Engineer: The site on Coenzyme PQQ synthesis protein D (PqqD) combines an exposed strand edge with small nonpolar side chains and scattered charges. How does a binder satisfy that backbone and cover the nonpolar patches without burying a charge unpaired? Our starting binder is a nanobody, with numbering sequential along each chain.

The target is: MALFRSPPKKPTQPDRARARREFLALRPARNPRIEWSEIEGKAILQIPRANSWKVKIINVFFPVPEDKKVVLDAIGSHVWTRCDGANRIEDLSRELQREYKLGAREAELSLQQFFKDLGRRGYIGFAVEKKSVGT

The starting design is: QVQLQESGGGLVQPGGSLRLSCAASGSSGSILQMGWYRQAPGKQREQVATISSGGNINYADSVKGRFTISRDNAKNTVYLQMNSLKPEDTAVYYCNALFYLSPLLFLISWGQGTQVTVSS

Modelled complex:
């Protein structure tokens, strides 16, 4: 017998704890199609726009937007260089706490926002092990 | 379907050299990045070197100048040339490969590892 549906409801303490553990276990990976370099401790990402210069030559009568550069700050650059598909977010959180003297909650929130933003833009994805997640 | 076969590990004296190989077999046309990682006893697995399909290479600071990662695209094989080996390089070395699955979702596959021991 299903209990009443009460509820969908507020996440319980165990539900929030499970969600946090799942987040910390994720393995972020840089999108390998994005070229990047590091200059003076900052990562500089070369984001392809719509067309390459080769397509521009073929379609010479239409303007082609320039490639976009994204410059990450010191903390973002640290995280970006560590996103190799194998490091867990938990490892990154510990590094931020140690290297930048962030509190644990502060480091986790920063990483949540960072990966939300970069994931939405397609700069970062997440790696899963073969045959472990229904692939 | 992709299988990674490491080789080249062994026992070597400090200052010596080893060359690790990792051959990818099976349906390997979608490999986007390969890399070498190591795990010493009692420590977490750490990146040693990665090489992307576009040629971007990244090394751990502890191995820069001593280790060189390279790739033979015709053989779907990645190599790690390890020179000037030190006892602290002792670890099991793992190859991995990152595959495109769907937008922003990647598969990572690991080899079984090969032991490298540097001792006098």
């Amino acid at each position: 017998m299903a209990l009443f549906r009460s509820p969908p409801k507020k996440p319980t303490q165990p539900d929030r704890a499970r969600a946090r553990r799942e987040f910390l276990a994720l393995r972020p990976a840089r999108n390998p199609r994005i070229e990047w370099s590091e200059i003076e401790g900052k990562a500089i990402l070369q984001i392809p726009r719509a067309n390459s210069w080769k397509v521009k030559i073929i379609n010479v009568f239409f303007p082609v937007p320039e490639d976009k550069k994204v410059v990450l700050d010191a903390i973002g650059s640290h995280v970006w260089t560590r996103c190799d598909g194998a490091n867990r977010i938990e490892d990154l959180s510990r590094e931020l706490q140690r290297e930048y003297k962030l509190g644990a909650r502060e480091a986790e929130l920063s990483l949540q926002q960072f990966f939300k933003d970069l994931g939405r833009r397609g700069y970062i994805g997440f790696a899963v092990e073969k045959k472990s997640v229904g692939t | 379907q992709v299988q990674l076969q490491e080789s080249g590990g062994g026992l070597v004296q400090p200052g010596g050299s080893l060359r690790l190989s990792c051959a990818a077999s099976g349906s390997s046309g979608s490999i986007l990045q390969m890399g070498w990682y190591r795990q010493a006893p009692g420590k977490q697995r750490e990146q040693v070197a990665t090489i992307s399909s576009g040629g971007n290479i990244n090394y751990a600071d502890s191995v820069k100048g001593r280790f060189t990662i390279s790739r033979d695209n015709a053989k779907n094989t990645v190599y790690l040339q390890m020179n000037s080996l030190k006892p602290e390089d002792t670890a099991v070395y793992y190859c991995n490969a990152l595959f495109y699955l769907s937008p922003l979702l990647f598969l990572i596959s690991w080899g079984q590892g090969t032991q490298v021991t540097v001792s006098s």

Analyst: All structures and outcomes here come from computation, with no measured affinity behind them. In the starting model, the binder's CDR3 loop runs along the target's strand, making backbone hydrogen bonds to F126 and V128. CDR1 lies by target P32 and D84, and CDR2 reaches target W36. Framework residues join in too: binder Y37 hydrogen-bonds to target D84, and binder W110 to target E129. Each trial is compared with the incumbent, the best design so far.

Engineer: What happens with L32I, in the binder's CDR1?

Analyst: Predicted binding is essentially unchanged. Leucine rests against the ring of target P32, and isoleucine does the same. The two are equal in size and similarly nonpolar, so moving the branch seems to matter little. The starting design remains the incumbent.

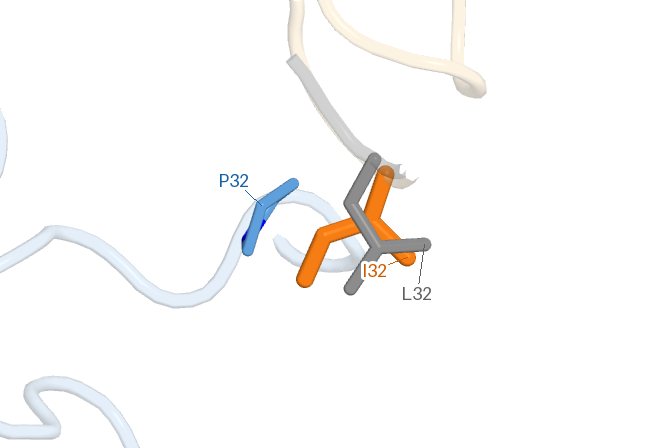
L32I near target P32, with the old side chain in gray, the new one in orange and target residues in blue. Dashes in these pictures mark polar contacts in a single prediction; the text counts only contacts that most of the models share.

Engineer: And its CDR1 neighbor, with Q33H?

Analyst: The modelled interaction gets weaker. Glutamine hydrogen-bonds to the backbone of target D84, whereas the histidine variant cannot be placed reliably on the target. Histidine can form hydrogen bonds, but its rigid ring may not present a partner where the flexible amide does. Q33 stays.

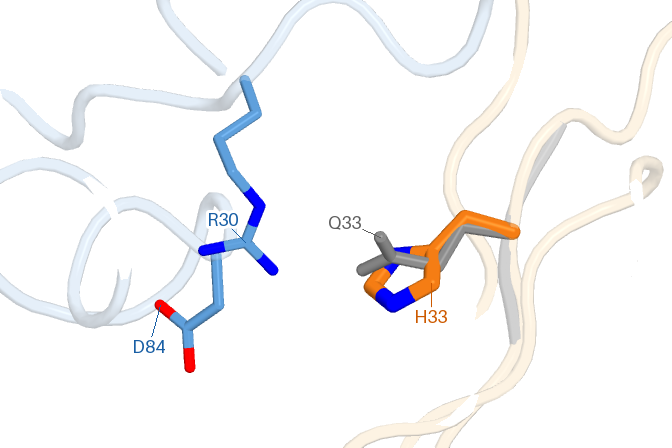
Q33H laid onto the earlier design's pose, with target R30 and D84.

Engineer: In CDR3, what does L107F do?

Analyst: It is predicted to impair binding. Leucine lies against target V128 and K130, whose side chain has a nonpolar stretch below its charge. With phenylalanine, the binding arrangement becomes uncertain. A broad ring may be awkward to fit here, though that is only an inference. Leucine is kept.

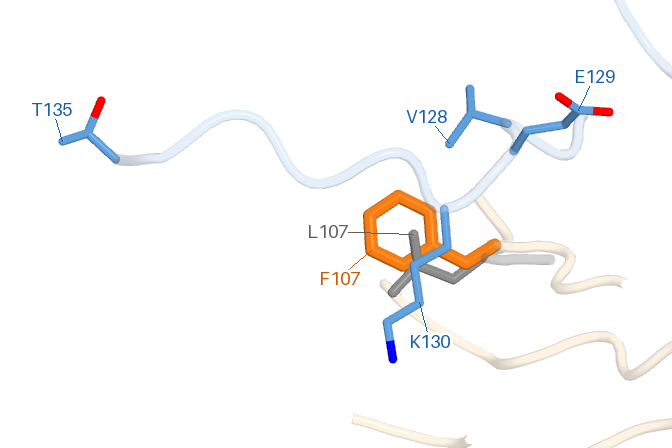
L107F beside target V128, E129 and K130.

Engineer: How about F106Q, which trades a CDR3 ring for an amide?

Analyst: That variant is predicted to bind more weakly. The phenylalanine covers target A29, P32 and G125, while its backbone bonds to target F126 and V128. Glutamine yields no dependable model of the complex. It could in principle make the same backbone bonds, so the likely loss is the ring's cover over that nonpolar patch. F106 remains.

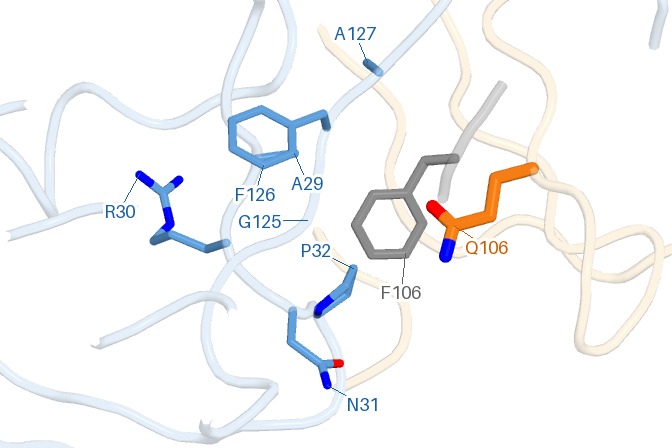
F106Q laid onto the earlier design's pose, with target A29, P32, G125 and F126.

Engineer: I108K puts a positive charge into CDR3. What is the result?

Analyst: It is expected to hurt. Isoleucine sits against target A86, A127 and E129, with a backbone bond to target V128. One might imagine lysine pairing with E129, but the variant has no well-defined placement. The position probably needs nonpolar contact with the alanines, where a charge would be costly to bury. The incumbent stands.

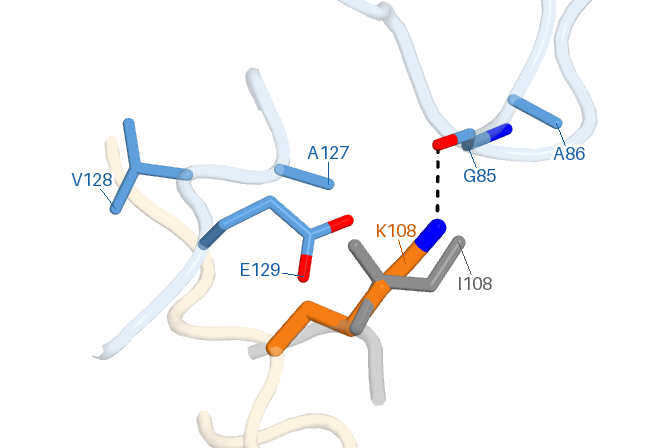
I108K among target A86, A127, V128 and E129.

Engineer: What about shortening a CDR3 side chain with L107V?

Analyst: Predicted binding holds about level. Valine still meets target K130 but no longer reaches V128. Elsewhere, binder L98 picks up target A29, and binder F106 adds side-chain contact with target F126. Those gains may offset the loss, or the V128 contact may contribute little. Valine is not carried forward.

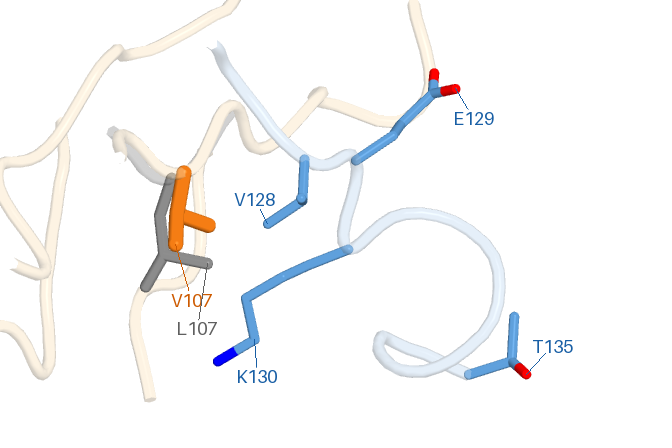
L107V beside target V128, E129 and K130.

Engineer: How does L104Y fare, earlier in the same loop?

Analyst: Predicted binding is weaker. Leucine nestles against target G122, and its backbone bonds to target F126. The tyrosine variant leaves the complex poorly defined. Glycine has no side chain, so the binder here lies close to the target's backbone, a surface that may not suit a long, flat ring. L104 is retained.

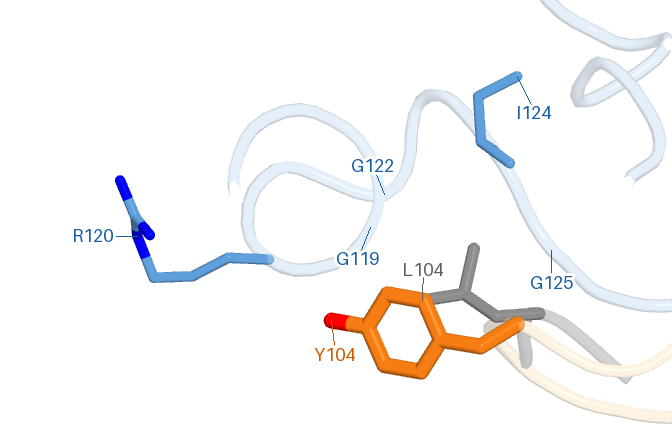
L104Y near target R120, G122, I124 and G125.

Engineer: Back in CDR1, Q33N keeps the amide on a shorter stalk. What follows?

Analyst: The modelled interaction weakens. Glutamine's hydrogen bond to the backbone of target D84 gives way to an uncertain placement of the whole binder. Since histidine also falls short, hydrogen-bonding ability alone seems insufficient, and glutamine's reach and flexibility probably matter. We keep Q33.

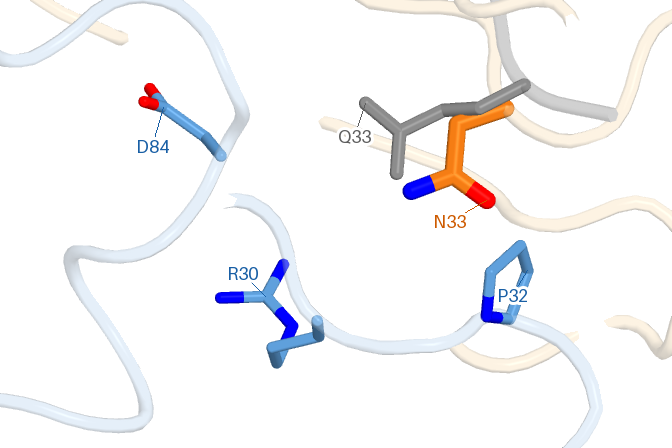
Q33N with target R30, P32 and D84.

Engineer: And I108L, an isomer swap in CDR3?

Analyst: This variant is predicted to bind much more tightly. Leucine keeps the contacts with target A86 and E129 and gives up A127. Its backbone still bonds to target V128 and now also to K130, while binder L98 settles against target G85. Moving the branch away from the backbone plausibly lets the strand pairing extend. I108L enters the incumbent.

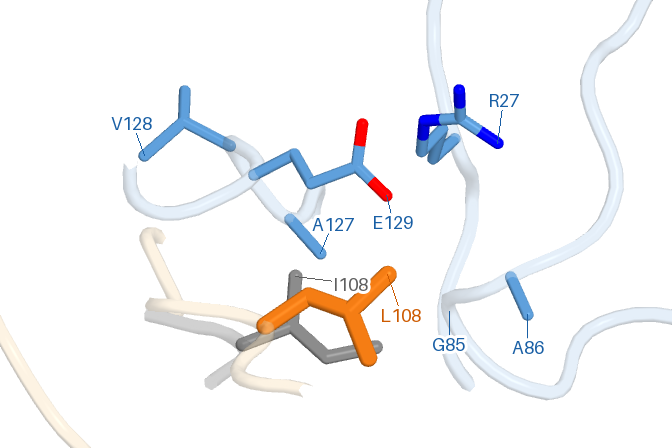
I108L among target G85, A86, A127, V128 and E129.

Engineer: On that background, what does S53L in CDR2 do?

Analyst: It makes no appreciable difference to predicted binding. Serine only grazes target P32, and leucine finds no lasting contact with the target. Binder L107 also slips off target V128, without evident cost. Added nonpolar surface presumably offers little when it has nothing to lie against. Serine stays.

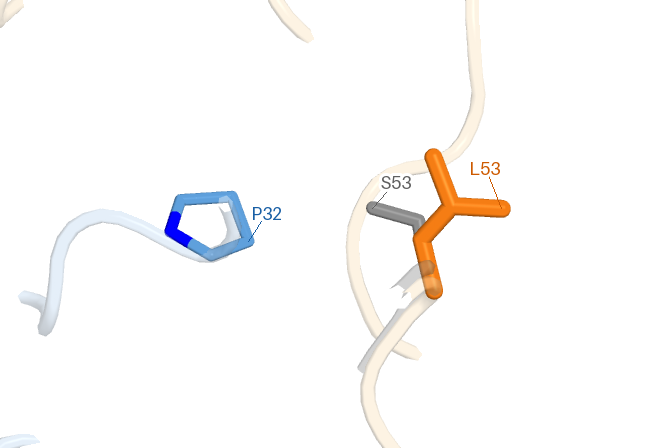
S53L near target P32.

Engineer: What of L104M, a flexible, unbranched side chain in CDR3?

Analyst: The mutation is predicted to impair binding. In the current incumbent, leucine touches both target G122 and G125. Methionine keeps G122 and the backbone bond to target F126 but loses G125. Leucine's forked end may cover this surface better than a slender chain does, and it remains in place.

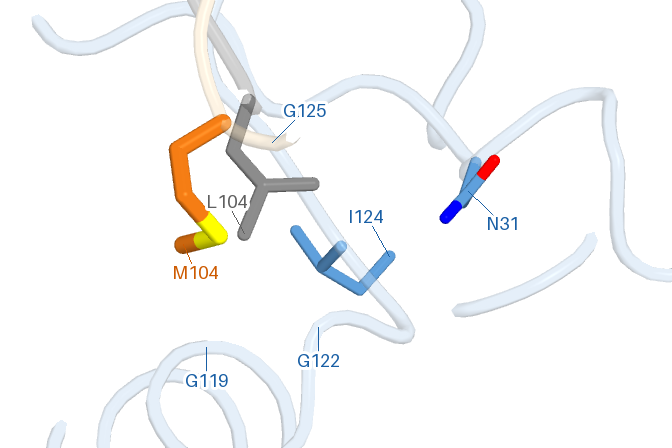
L104M near target N31, G122, I124 and G125.

Engineer: And L104F at the same position?

Analyst: Predicted binding is far weaker. Phenylalanine likewise keeps target G122 and the F126 backbone bond while losing G125, and binder L98 also comes away from target G85. The ring may shift the loop. Taken with tyrosine and methionine, this suggests that shape matters more here than hydrophobicity alone. The incumbent is unchanged.

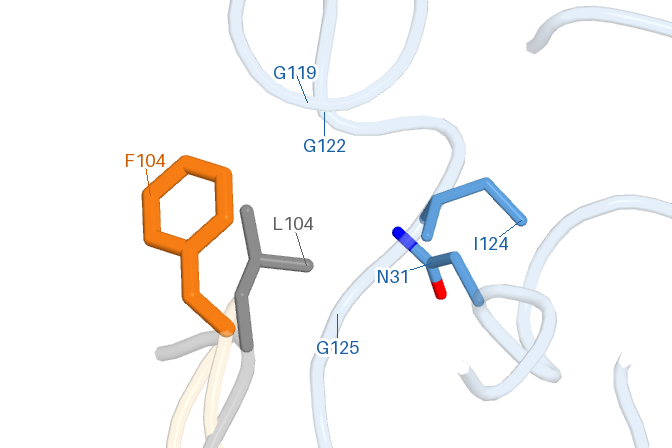
L104F near target N31, G122, I124 and G125.

Engineer: What comes of L98I, near the base of CDR3?

Analyst: The modelled interaction gets much weaker. Leucine leans on target G85, and with isoleucine no trustworthy bound arrangement emerges. Branching next to the backbone may shorten its reach or disturb the base of the loop, but the contacts cannot distinguish these possibilities. L98 stays.

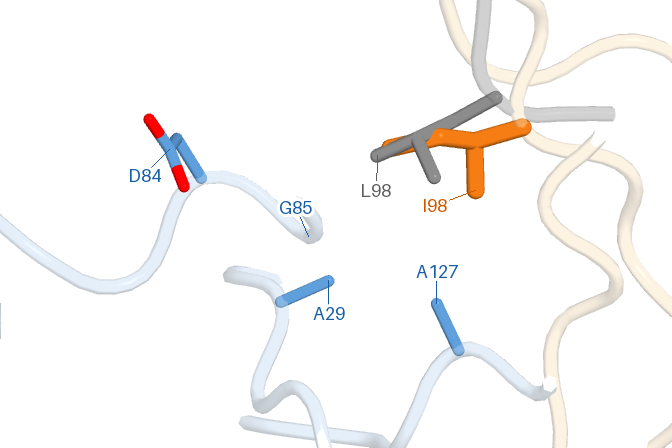
L98I with target A29, D84, G85 and A127.

Engineer: F106I makes that CDR3 position aliphatic. How does it do?

Analyst: It is expected to hurt substantially. The ring in this incumbent spans target A29, G125 and A127, with backbone bonds to target F126 and V128. The isoleucine variant cannot be positioned with any certainty. Neither a polar nor a smaller nonpolar replacement serves, which points to the ring's breadth and flatness. Phenylalanine is kept.

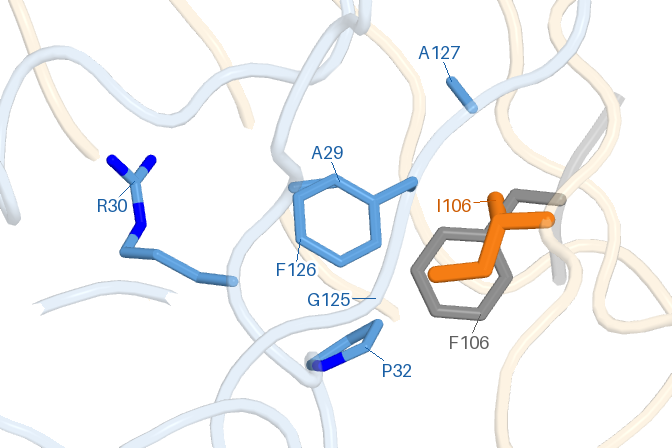
F106I with target A29, P32, G125 and A127.

Engineer: What about placing a ring next door, with L105F?

Analyst: That design is predicted to bind more weakly. Leucine only brushes target F126 and V128, whereas phenylalanine makes firm contact with F126, as binder L104 now does too. However, L104 loses target G122 and G125, and binder F106 loses target A127. The new contact seems to pull its neighbors out of better positions, so L105 remains.

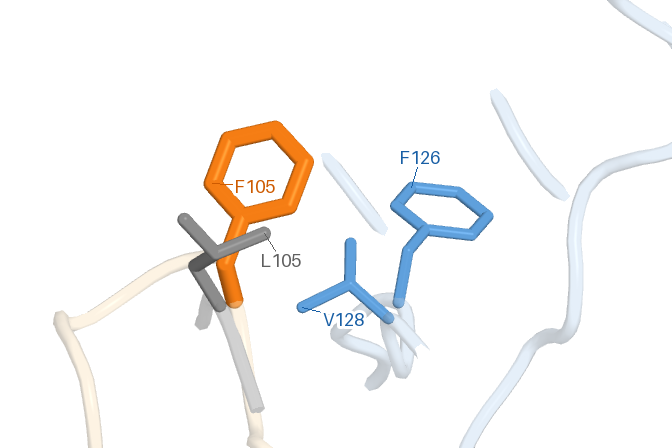
L105F beside target F126 and V128.

Engineer: In CDR1, L32A cuts the side chain to a methyl group. What is the outcome?

Analyst: Predicted binding is much stronger. Leucine rests on target P32, which alanine hardly reaches, but binder Y100 in CDR3 now lies against that proline. Binder L107 loses target V128. Aromatic rings pair well with proline, so alanine plausibly makes room for a better partner, which the equally bulky isoleucine would not do. L32A joins I108L in the incumbent.

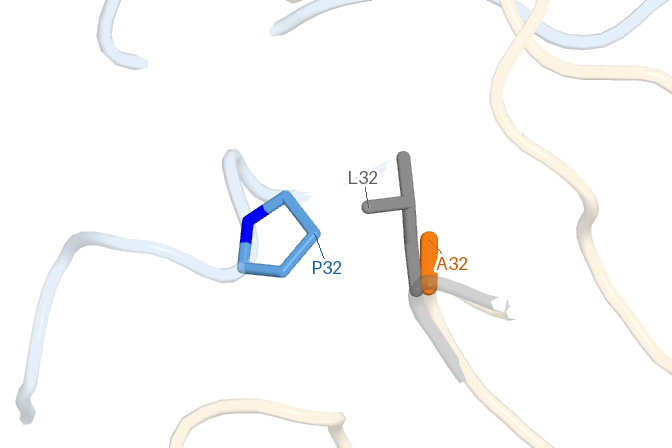
L32A near target P32.

Engineer: How does N56H in CDR2 compare?

Analyst: The modelled interaction stays about as strong. Asparagine touches target E35 and W36 and hydrogen-bonds to the W36 backbone. Histidine preserves both interactions with W36 but drops E35, and binder N58 loses its contact with W36. The retained bond may be what counts most here. N56 is kept.

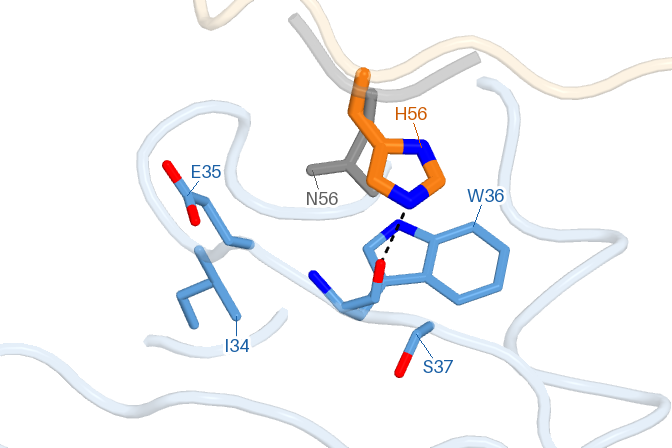
N56H with target I34, E35, W36 and S37.

Engineer: And L108W, a much larger side chain in CDR3?

Analyst: It is predicted to impair binding severely. Leucine contacts target A86 and E129. Tryptophan keeps E129 and the backbone bonds to V128 and K130, and adds side-chain contact with target R27, A127 and V128, but leaves A86. Binder L107 also regains target V128. These gains do not explain the result, though losing A86 hints that the ring is too big for leucine's niche. Leucine stays.

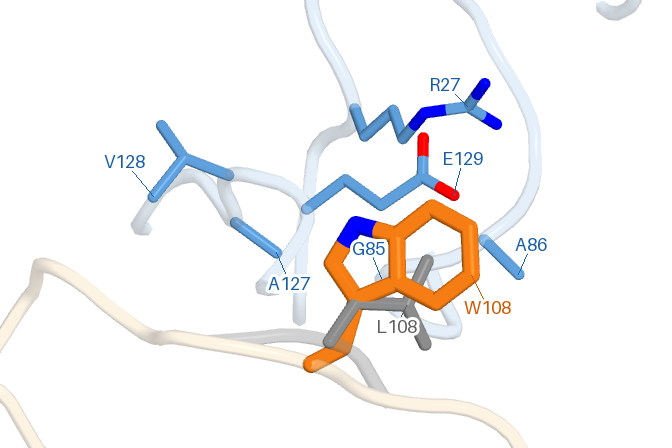
L108W among target R27, A86, A127, V128 and E129.

Engineer: Which design comes out best overall?

Analyst: The one carrying L32A and I108L. It is predicted to bind much more tightly than the start, and its modelled interface is well defined.

Its sequence is: QVQLQESGGGLVQPGGSLRLSCAASGSSGSIAQMGWYRQAPGKQREQVATISSGGNINYADSVKGRFTISRDNAKNTVYLQMNSLKPEDTAVYYCNALFYLSPLLFLLSWGQGTQVTVSS

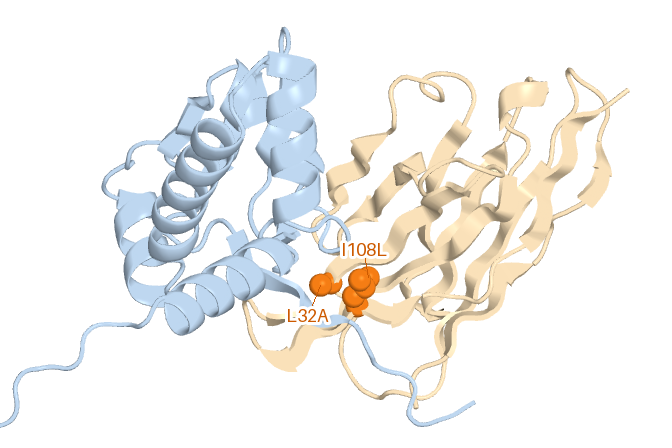
The final complex, with the target in pale blue, the binder in pale orange and the side chains that differ from the start as orange spheres.

Engineer: So what does this target want from a binder?

Analyst: The predictions favor a CDR3 that pairs with the target's backbone at F126, V128 and K130, supported by closely fitted nonpolar side chains. That means leucine at binder 104 against target G122 and G125, phenylalanine at 106 over target A29, P32, G125 and A127, leucine at 108 against target A86 and E129, and leucine at 98 on target G85. They also favor a small residue at binder 32, apparently letting Y100 meet target P32, and glutamine at 33 to reach the backbone of target D84. Binder Y37 also bonds to D84 and W110 covers target A86, though neither is varied here. Binder 53, 56 and 107 each tolerate a substitution without predicted gain.

The changes the predictions disfavor are aromatic rings at binder 104, 105, 107 and 108, methionine at 104, lysine at 108, isoleucine at 98 or 108, and replacement of F106 or Q33. On this surface, they favor a precise fit over added bulk.